A binder for this site on phosphoribosyl-AMP cyclohydrolase from Candidatus Altarchaeales faced a mixed chemical problem. Aromatic and aliphatic side chains offered surface to bury, but beside them lay carboxylates, which are costly to take out of water without a polar partner.

Target sequence: MDNFDLYTVISQDYKTNEILMVAYANDEAVIKTFETGKVHYFSTSRKQLWLKGETSGHFQYVKEMDIDCDGDTILYKIEQKGAACHTGNRSCFFRRIEK

Starting minibinder, 78 residues: SREERLLRRFAMYVLLLLARQGKFGMSSNEIRRLLAEIKRRADDADEILRFLSREFRISEDFRRRFREKYEEYQRARQ

In silico complex, binder last:
């Protein structure tokens, strides 16, 4: 059971094309993102909306939105303030798997 | 229900197609109203397009993608 009305969301730096993070959004999160221009996600563990950067100030401002052919994955091309990752790294993809 | 989920997902896809054409400066309440209007007309693709054409500029690219997705939605609900 892969989805309860959730979209997979990929956030990509609109200038560098760096993949910053992957998360989920329900309809509410997408609507709030449209309204505010700032990316909102849905936390599956906490079962609630979260405005990315609300506490840290590291907001993600939407520049472009794309959707995949099946309509279940959204690509946000964004302007990322500060770090996308809670570890302080700009991208959540900062560890390399060797060999 | 399954049919309600399929309809909701289709309506959201239409919203995303509208956003793709340009900036989308509607409040959450107006977005929800738009989604409801799309859902209300779900049995007739031409009624949806006619409604959207009154409110928005819609391109031929939008019309093509909309009809493709509408056909997919119709097949899924059978």
């Amino acid at each position: 059971m892969d989805n309860f009305d959730l979209y997979t969301v990929i956030s990509q730096d609109y200038k560098t094309n760096e993949i910053l993070m992957v998360a989920y959004a329900n309809d509410e999160a997408v609507i709030k993102t449209f309204e505010t221009g700032k990316v909102h996600y849905f936390s599956t563990s906490r079962k609630q909306l979260w405005l990315k950067g609300e506490t840290s100030g590291h907001f993600q401002y939407v520049k472009e939105m794309d959707i995949d052919c099946d309509g279940d994955t959204i690509l946000y091309k964004i302007e990322q303030k500060g770090a996308a990752c809670h570890t302080g790294n700009r991208s959540c993809f900062f560890r390399r798997i060797e060999k | 229900s399954r049919e309600e989920r399929l309809l909701r997902r289709f309506a959201m896809y239409v919203l995303l197609l509208l956003a793709r054409q340009g900036k989308f400066g509607m409040s959450s309440n107006e977005i929800r109203r738009l989604l409801a209007e799309i859902k209300r007309r779900a049995d007739d693709a031409d009624e949806i397009l006619r409604f959207l054409s009154r409110e928005f500029r819609i391109s031929e690219d939008f019309r093509r993608r909309f009809r493709e997705k509408y056909e997919e939605y119709q097949r899924a609900r059978q």

The binder initially met the target mainly through its first two helices and the loop between them. Each round was compared with the working design, the best so far. All structures and outcomes were computed, not measured, and may be mistaken.

## Round 1: Positions 15 and 70

Leu15Phe/Tyr70Val ranked better and became the working design. On helix 1, Phe15 lay against target Phe34 as leucine had, perhaps making a better aromatic partner. Position 70 in helix 4 had no lasting target contact, and binder Arg9 gained a salt bridge to target Asp5. Neither replacement was tested alone.

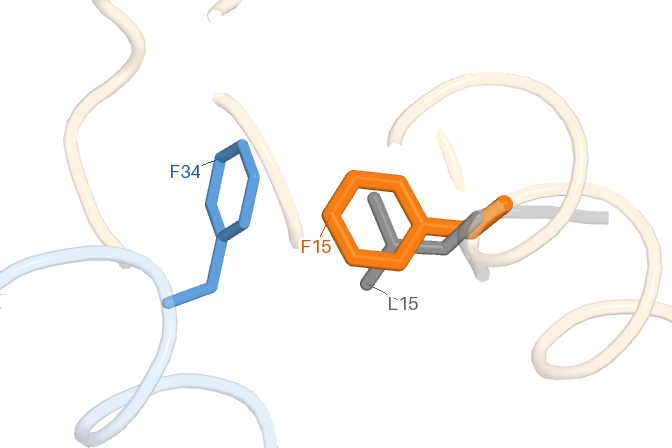
Leu15Phe beside target Phe34, with the old side chain gray, the new one orange and the target blue. In every panel, a dashed line is a polar contact in that particular model; only those that persist from model to model count as bonds in the text.

## Round 2: Positions 9, 12 and 24

Arg9Ser/Met12Phe/Phe24Ile ranked far worse, and the variant could not be placed reliably. On helix 1, Arg9 had paired with target Asp5 and hydrogen-bonded to target backbone, while Met12 had nestled among target Tyr7, Asp27, Val30 and Ile31. Loop residue Phe24 had touched target Phe34. Lost charge or altered fit could have been responsible.

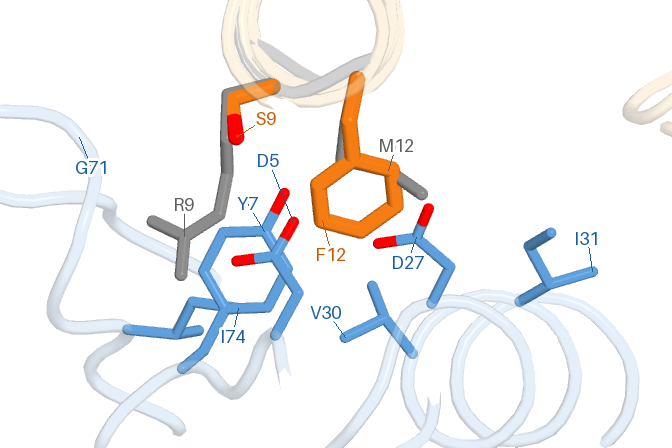
Met12Phe and Arg9Ser laid onto the earlier pose, near target Asp5, Tyr7, Asp27 and Val30.

## Round 3: Position 28

Ser28Ile was predicted to weaken binding greatly. This helix 2 serine had hydrogen-bonded to target Glu35 through both backbone and side chain. No dependable pose emerged with isoleucine, whose branched hydrocarbon probably suited that acidic neighbor poorly.

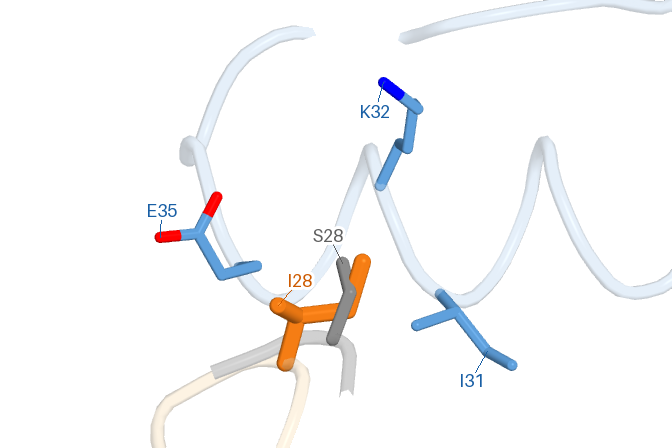
Ser28Ile with target Ile31, Lys32 and Glu35.

## Round 4: Positions 5, 19 and 32

Arg5Asn/Ala19Gly/Arg32Lys left the ranking about level and was not kept. Helix 1 lost the salt bridges from Arg5 and Arg9 to target Asp5, and Gly19 only grazed target Phe34. Position 32 made little contact either way. New contacts, from binder Arg9 to target Phe4 backbone and binder Phe24 to target Val62, may have compensated.

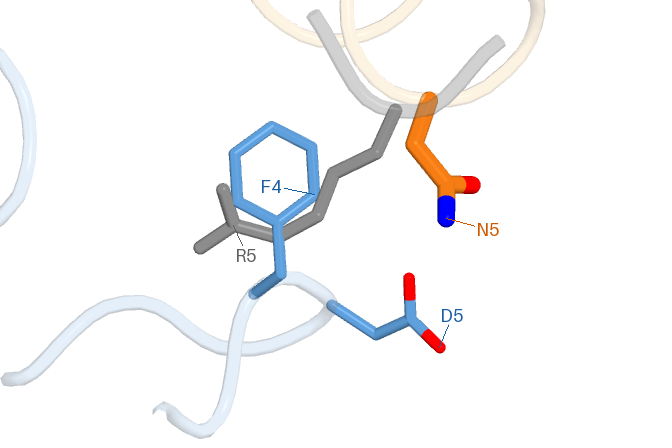
Arg5Asn with target Phe4 and Asp5.

## Round 5: Positions 9 and 35

With Arg9Met/Leu35Tyr, the design ranked far worse and its placement became uncertain. Methionine could not reproduce the bonds from Arg9 to target Asp5 and the backbone of target Leu6 and Gly71. Leu35 on helix 2 had only brushed target Ile31, though the bulkier tyrosine may also have hurt.

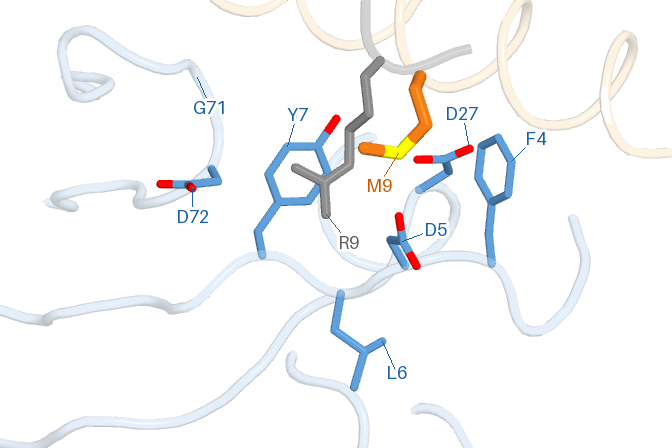
Arg9Met among target Asp5, Leu6, Tyr7 and Gly71.

## Round 6: Positions 9, 12 and 72

Arg9Ile/Met12Tyr/Glu72Val was predicted to weaken binding sharply. The binder shifted, leaving Ile9 without a steady partner and Tyr12 against target Ile67, away from the patch methionine had covered. Val72 removed a helix 4 negative charge near target Asp70, but any benefit was outweighed.

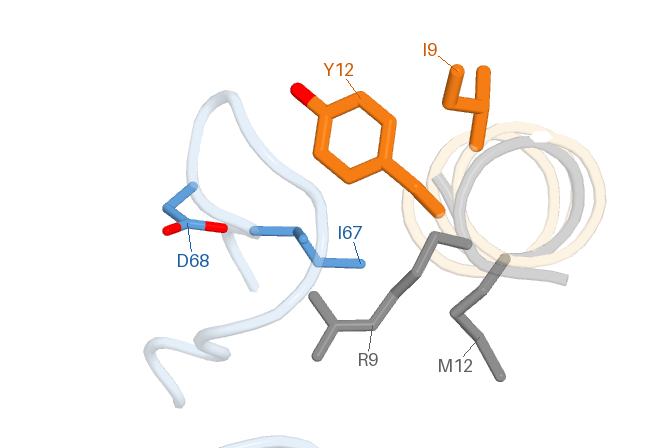
Met12Tyr and Arg9Ile with target Ile67 and Asp68, the old binder laid onto the new pose.

## Round 7: Positions 8, 13 and 24

Arg8Lys/Tyr13Arg/Phe24Pro ranked far worse. In a shifted pose, Lys8 on helix 1 lacked arginine's salt bridges to target Asp5 and Asp27, despite having the same charge. Arg13 reached the backbone of target Cys69 but gave up target Ile67, while Pro24 still met target Phe34.

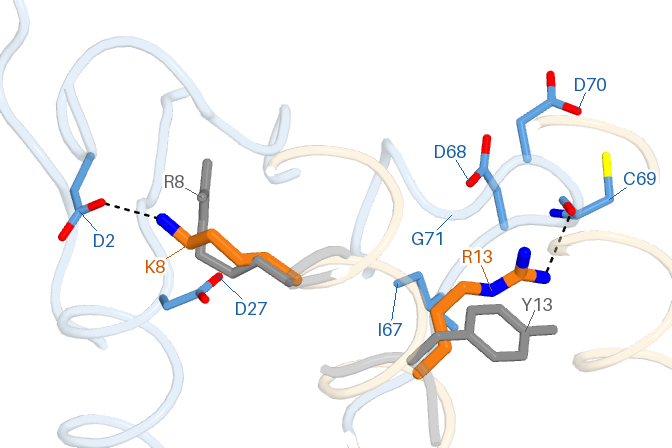
Arg8Lys and Tyr13Arg with target Asp27, Ile67, Cys69 and Gly71.

## Round 8: Positions 8, 24 and 69

Predicted binding weakened greatly with Arg8Lys/Phe24Arg/Lys69Leu. With no trustworthy pose, only the old contacts offered clues. The replacements altered a salt-bridging arginine, put charge where a ring had met target Phe34, and removed the helix 4 amine that had bonded to target Asp70 backbone.

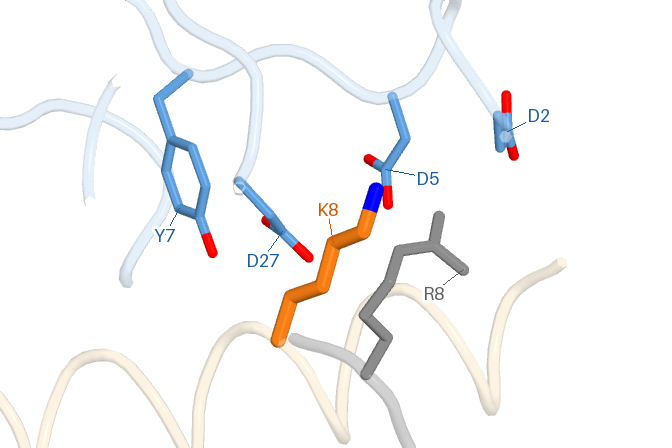
Arg8Lys laid onto the earlier pose, near target Asp5, Tyr7 and Asp27.

## Round 9: Positions 22, 51 and 55

Gly22Ile/Phe51Tyr/Glu55Arg ranked better, and all three were carried forward. In the loop, Ile22 now rested on target Phe34, Phe24 reached target Val62 and Met65, and Gly25 formed a backbone-to-backbone hydrogen bond with target Phe34. Closer loop packing was a plausible cause, although the helix 3 replacements, which made no steady target contact, could have helped indirectly.

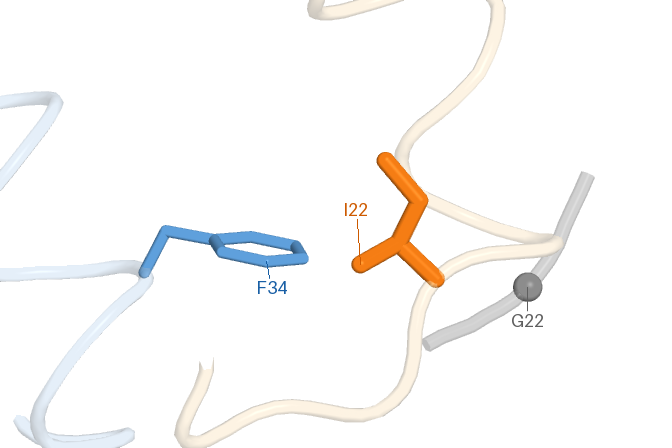
Gly22Ile beside target Phe34.

## Round 10: Positions 7, 24 and 34

Leu7Ala/Phe24Trp/Leu34Ile was predicted to strengthen binding and joined the working design. Trp24 kept the contacts with target Phe34, Val62 and Met65 and added Gly37, suggesting that the larger ring covered this patch more fully. Binder positions 7 and 34 had no steady target partners. The gain came despite a lost salt bridge between binder Arg20 and target Asp66.

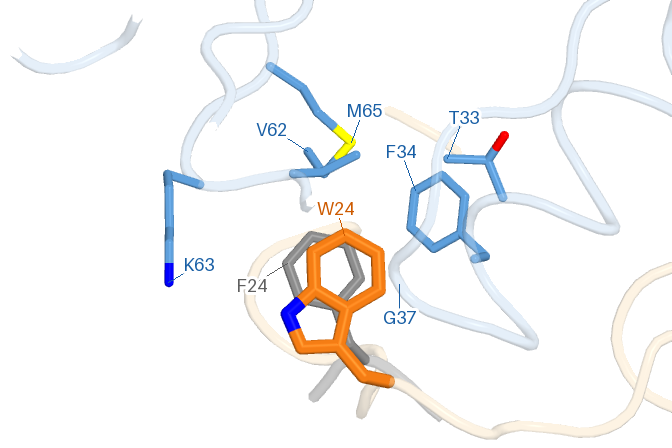
Phe24Trp with target Phe34, Gly37, Val62 and Met65.

## Round 11: Position 5

Arg5Ala alone ranked better and was kept. Arginine had leaned on target Asp5, which alanine scarcely reached. Binder Arg8 also lost its packing there, and binder Arg9 its salt bridge to target Asp72, so the contacts did not explain the improvement.

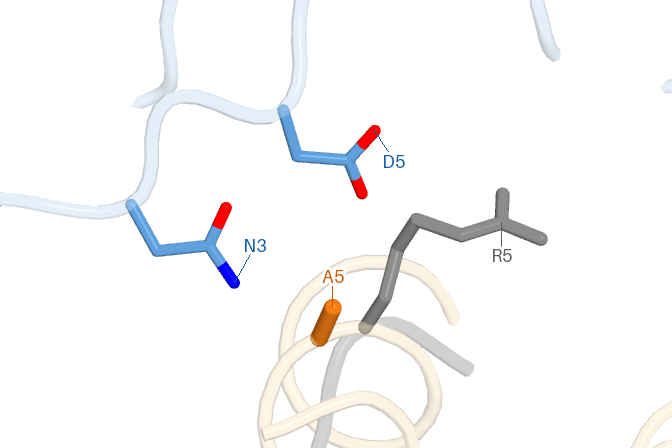
Arg5Ala with target Asn3 and Asp5.

## Round 12: Position 13

The Tyr13Lys variant ranked far worse. Lysine stayed against target Gly71 and hydrogen-bonded to target Asp70 backbone, but lost tyrosine's contact with target Ile67. The new polar bond was apparently a poor exchange for a ring against a hydrophobic side chain.

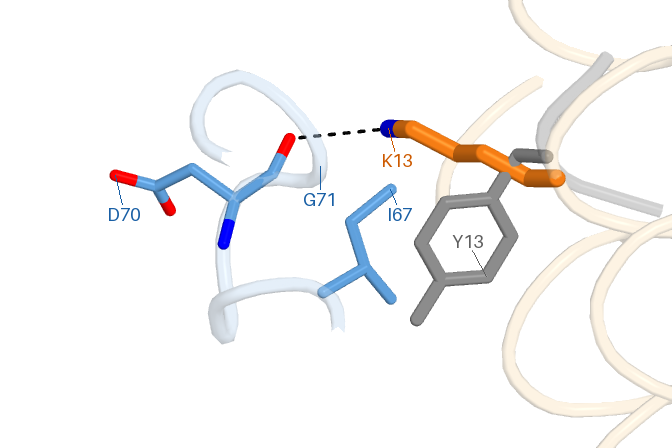
Tyr13Lys with target Ile67, Asp70 and Gly71.

## Round 13: Positions 15 and 22

Phe15Leu/Ile22Met was predicted to weaken binding substantially. Both new residues still touched target Phe34, and other contacts were gained, so the contact pattern offered no clear reason. The flat ring and branched isoleucine may have fitted more snugly.

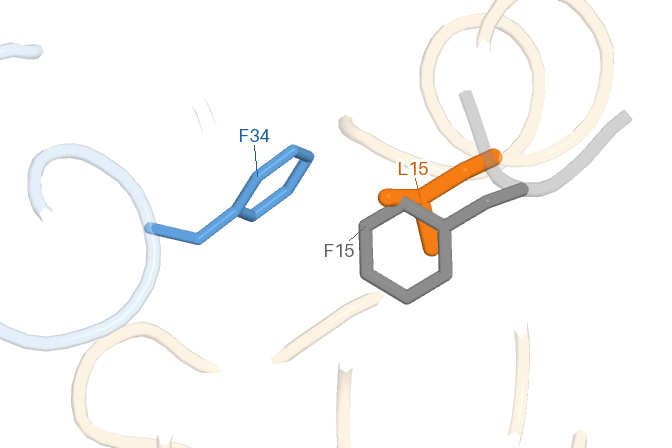
Phe15Leu beside target Phe34.

## Round 14: Positions 8, 31 and 35

Arg8Leu/Ile31Phe/Leu35Arg ranked far worse. Arg8 had paired with target Asp27, while binder Ile31 and Leu35 on helix 2 had both covered target Ile31. The binder now sat differently, with Leu8 and Arg35 on target Phe34 and Phe31 disengaged, perhaps because its charged and nonpolar groups no longer matched the original site.

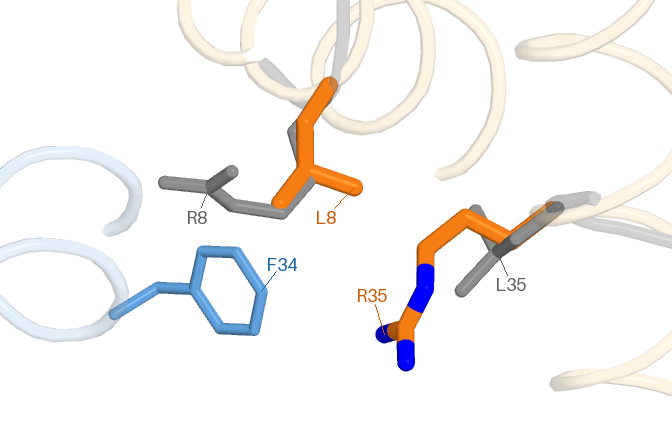
Arg8Leu and Leu35Arg with target Phe34, the old binder laid onto the new pose.

## Round 15: Positions 19 and 28

A large loss in predicted binding followed Ala19Asp/Ser28Gln. Gln28 preserved the hydrogen bonds to target Glu35 and added packing, but Asp19 lost alanine's contact with target Phe34. Binder Trp24, Gly25 and Arg32 also lost interactions. Either charge beside the aromatic ring or extra bulk at position 28 could have unsettled the fit.

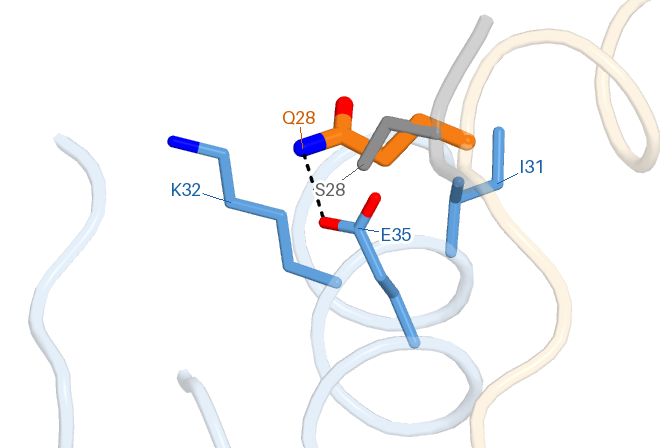
Ser28Gln with target Ile31, Lys32 and Glu35.

## Round 16: Positions 13, 16 and 35

Tyr13Val/Leu16Asp/Leu35Met ranked much worse. Val13 retained target Ile67 but not Gly71, and Met35 only skimmed target Ile31. Where Leu16 had pressed against target Phe34, aspartate made little contact, and its charge was probably costly in such nonpolar surroundings.

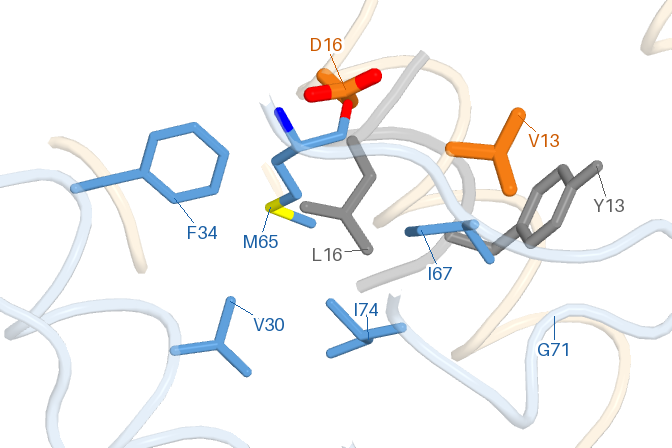
Leu16Asp and Tyr13Val with target Phe34, Met65, Ile67 and Gly71.

## Round 17: Position 24

By itself, Trp24Met was predicted to weaken binding greatly. Methionine reached target Phe34, Val62 and Met65 but missed Gly37. A flexible hydrophobic chain seemed unable to stand in for the broad, rigid indole.

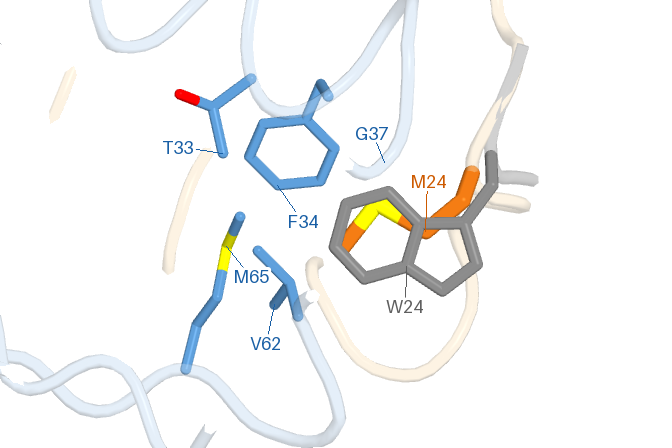
Trp24Met with target Phe34, Gly37, Val62 and Met65.

## Round 18: Position 32

Arg32Tyr ranked far worse. The salt bridge from helix 2 to target Glu28 disappeared, tyrosine found no lasting partner, and the binder adopted another pose. Since lysine had been tolerated in round 4, positive charge here may have helped orient the helix.

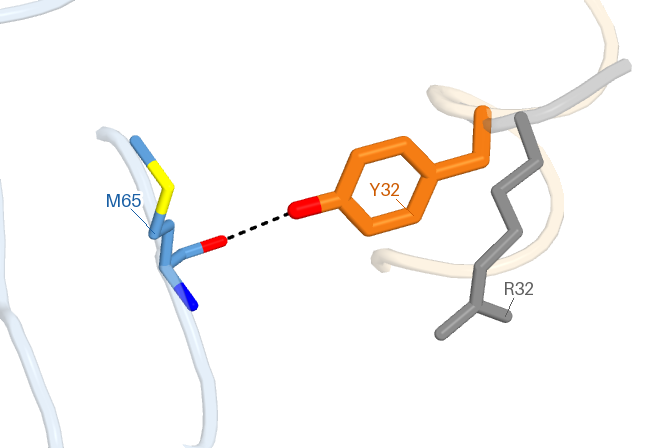
Arg32Tyr with target Met65, the old binder laid onto the new pose.

## What the predictions favored

The best design came from round 11 and included the replacements from rounds 1, 9 and 10. It ranked far better than the start, with a confidently predicted interface.

Final sequence: SREEALARRFAMYVFLLLARQIKWGMSSNEIRRILAEIKRRADDADEILRYLSRRFRISEDFRRRFREKVEEYQRARQ

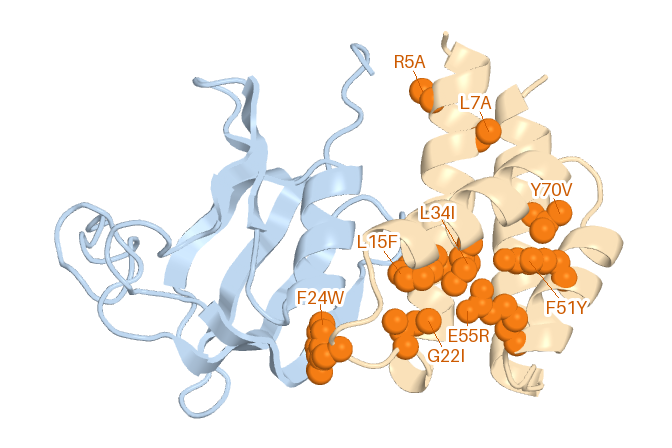
The final complex, with the target pale blue, the binder pale orange and side chains that differ from the start as orange spheres.

The predictions favored a nonpolar cluster around target Phe34, built from binder Phe15, Leu16, Ala19, Ile22 and Trp24, with the clearest evidence for a large aromatic at position 24. Binder Tyr13 supplied a ring against target Ile67, binder Met12 covered target Tyr7 and Val30, and aliphatic binder residues 31 and 35 met target Ile31.

Around this core, they favored arginines at binder positions 8, 9 and 32, facing target Asp27, Asp5 and Glu28 respectively, and a small hydrogen-bonding residue at 28 for target Glu35. Support for Arg8 and Arg9 came only from combined replacements, and alanine outranked arginine at position 5. The changes to avoid were those that put charge into the nonpolar cluster, gave up the rings at 13 or 24, or stripped these target carboxylates of their polar partners.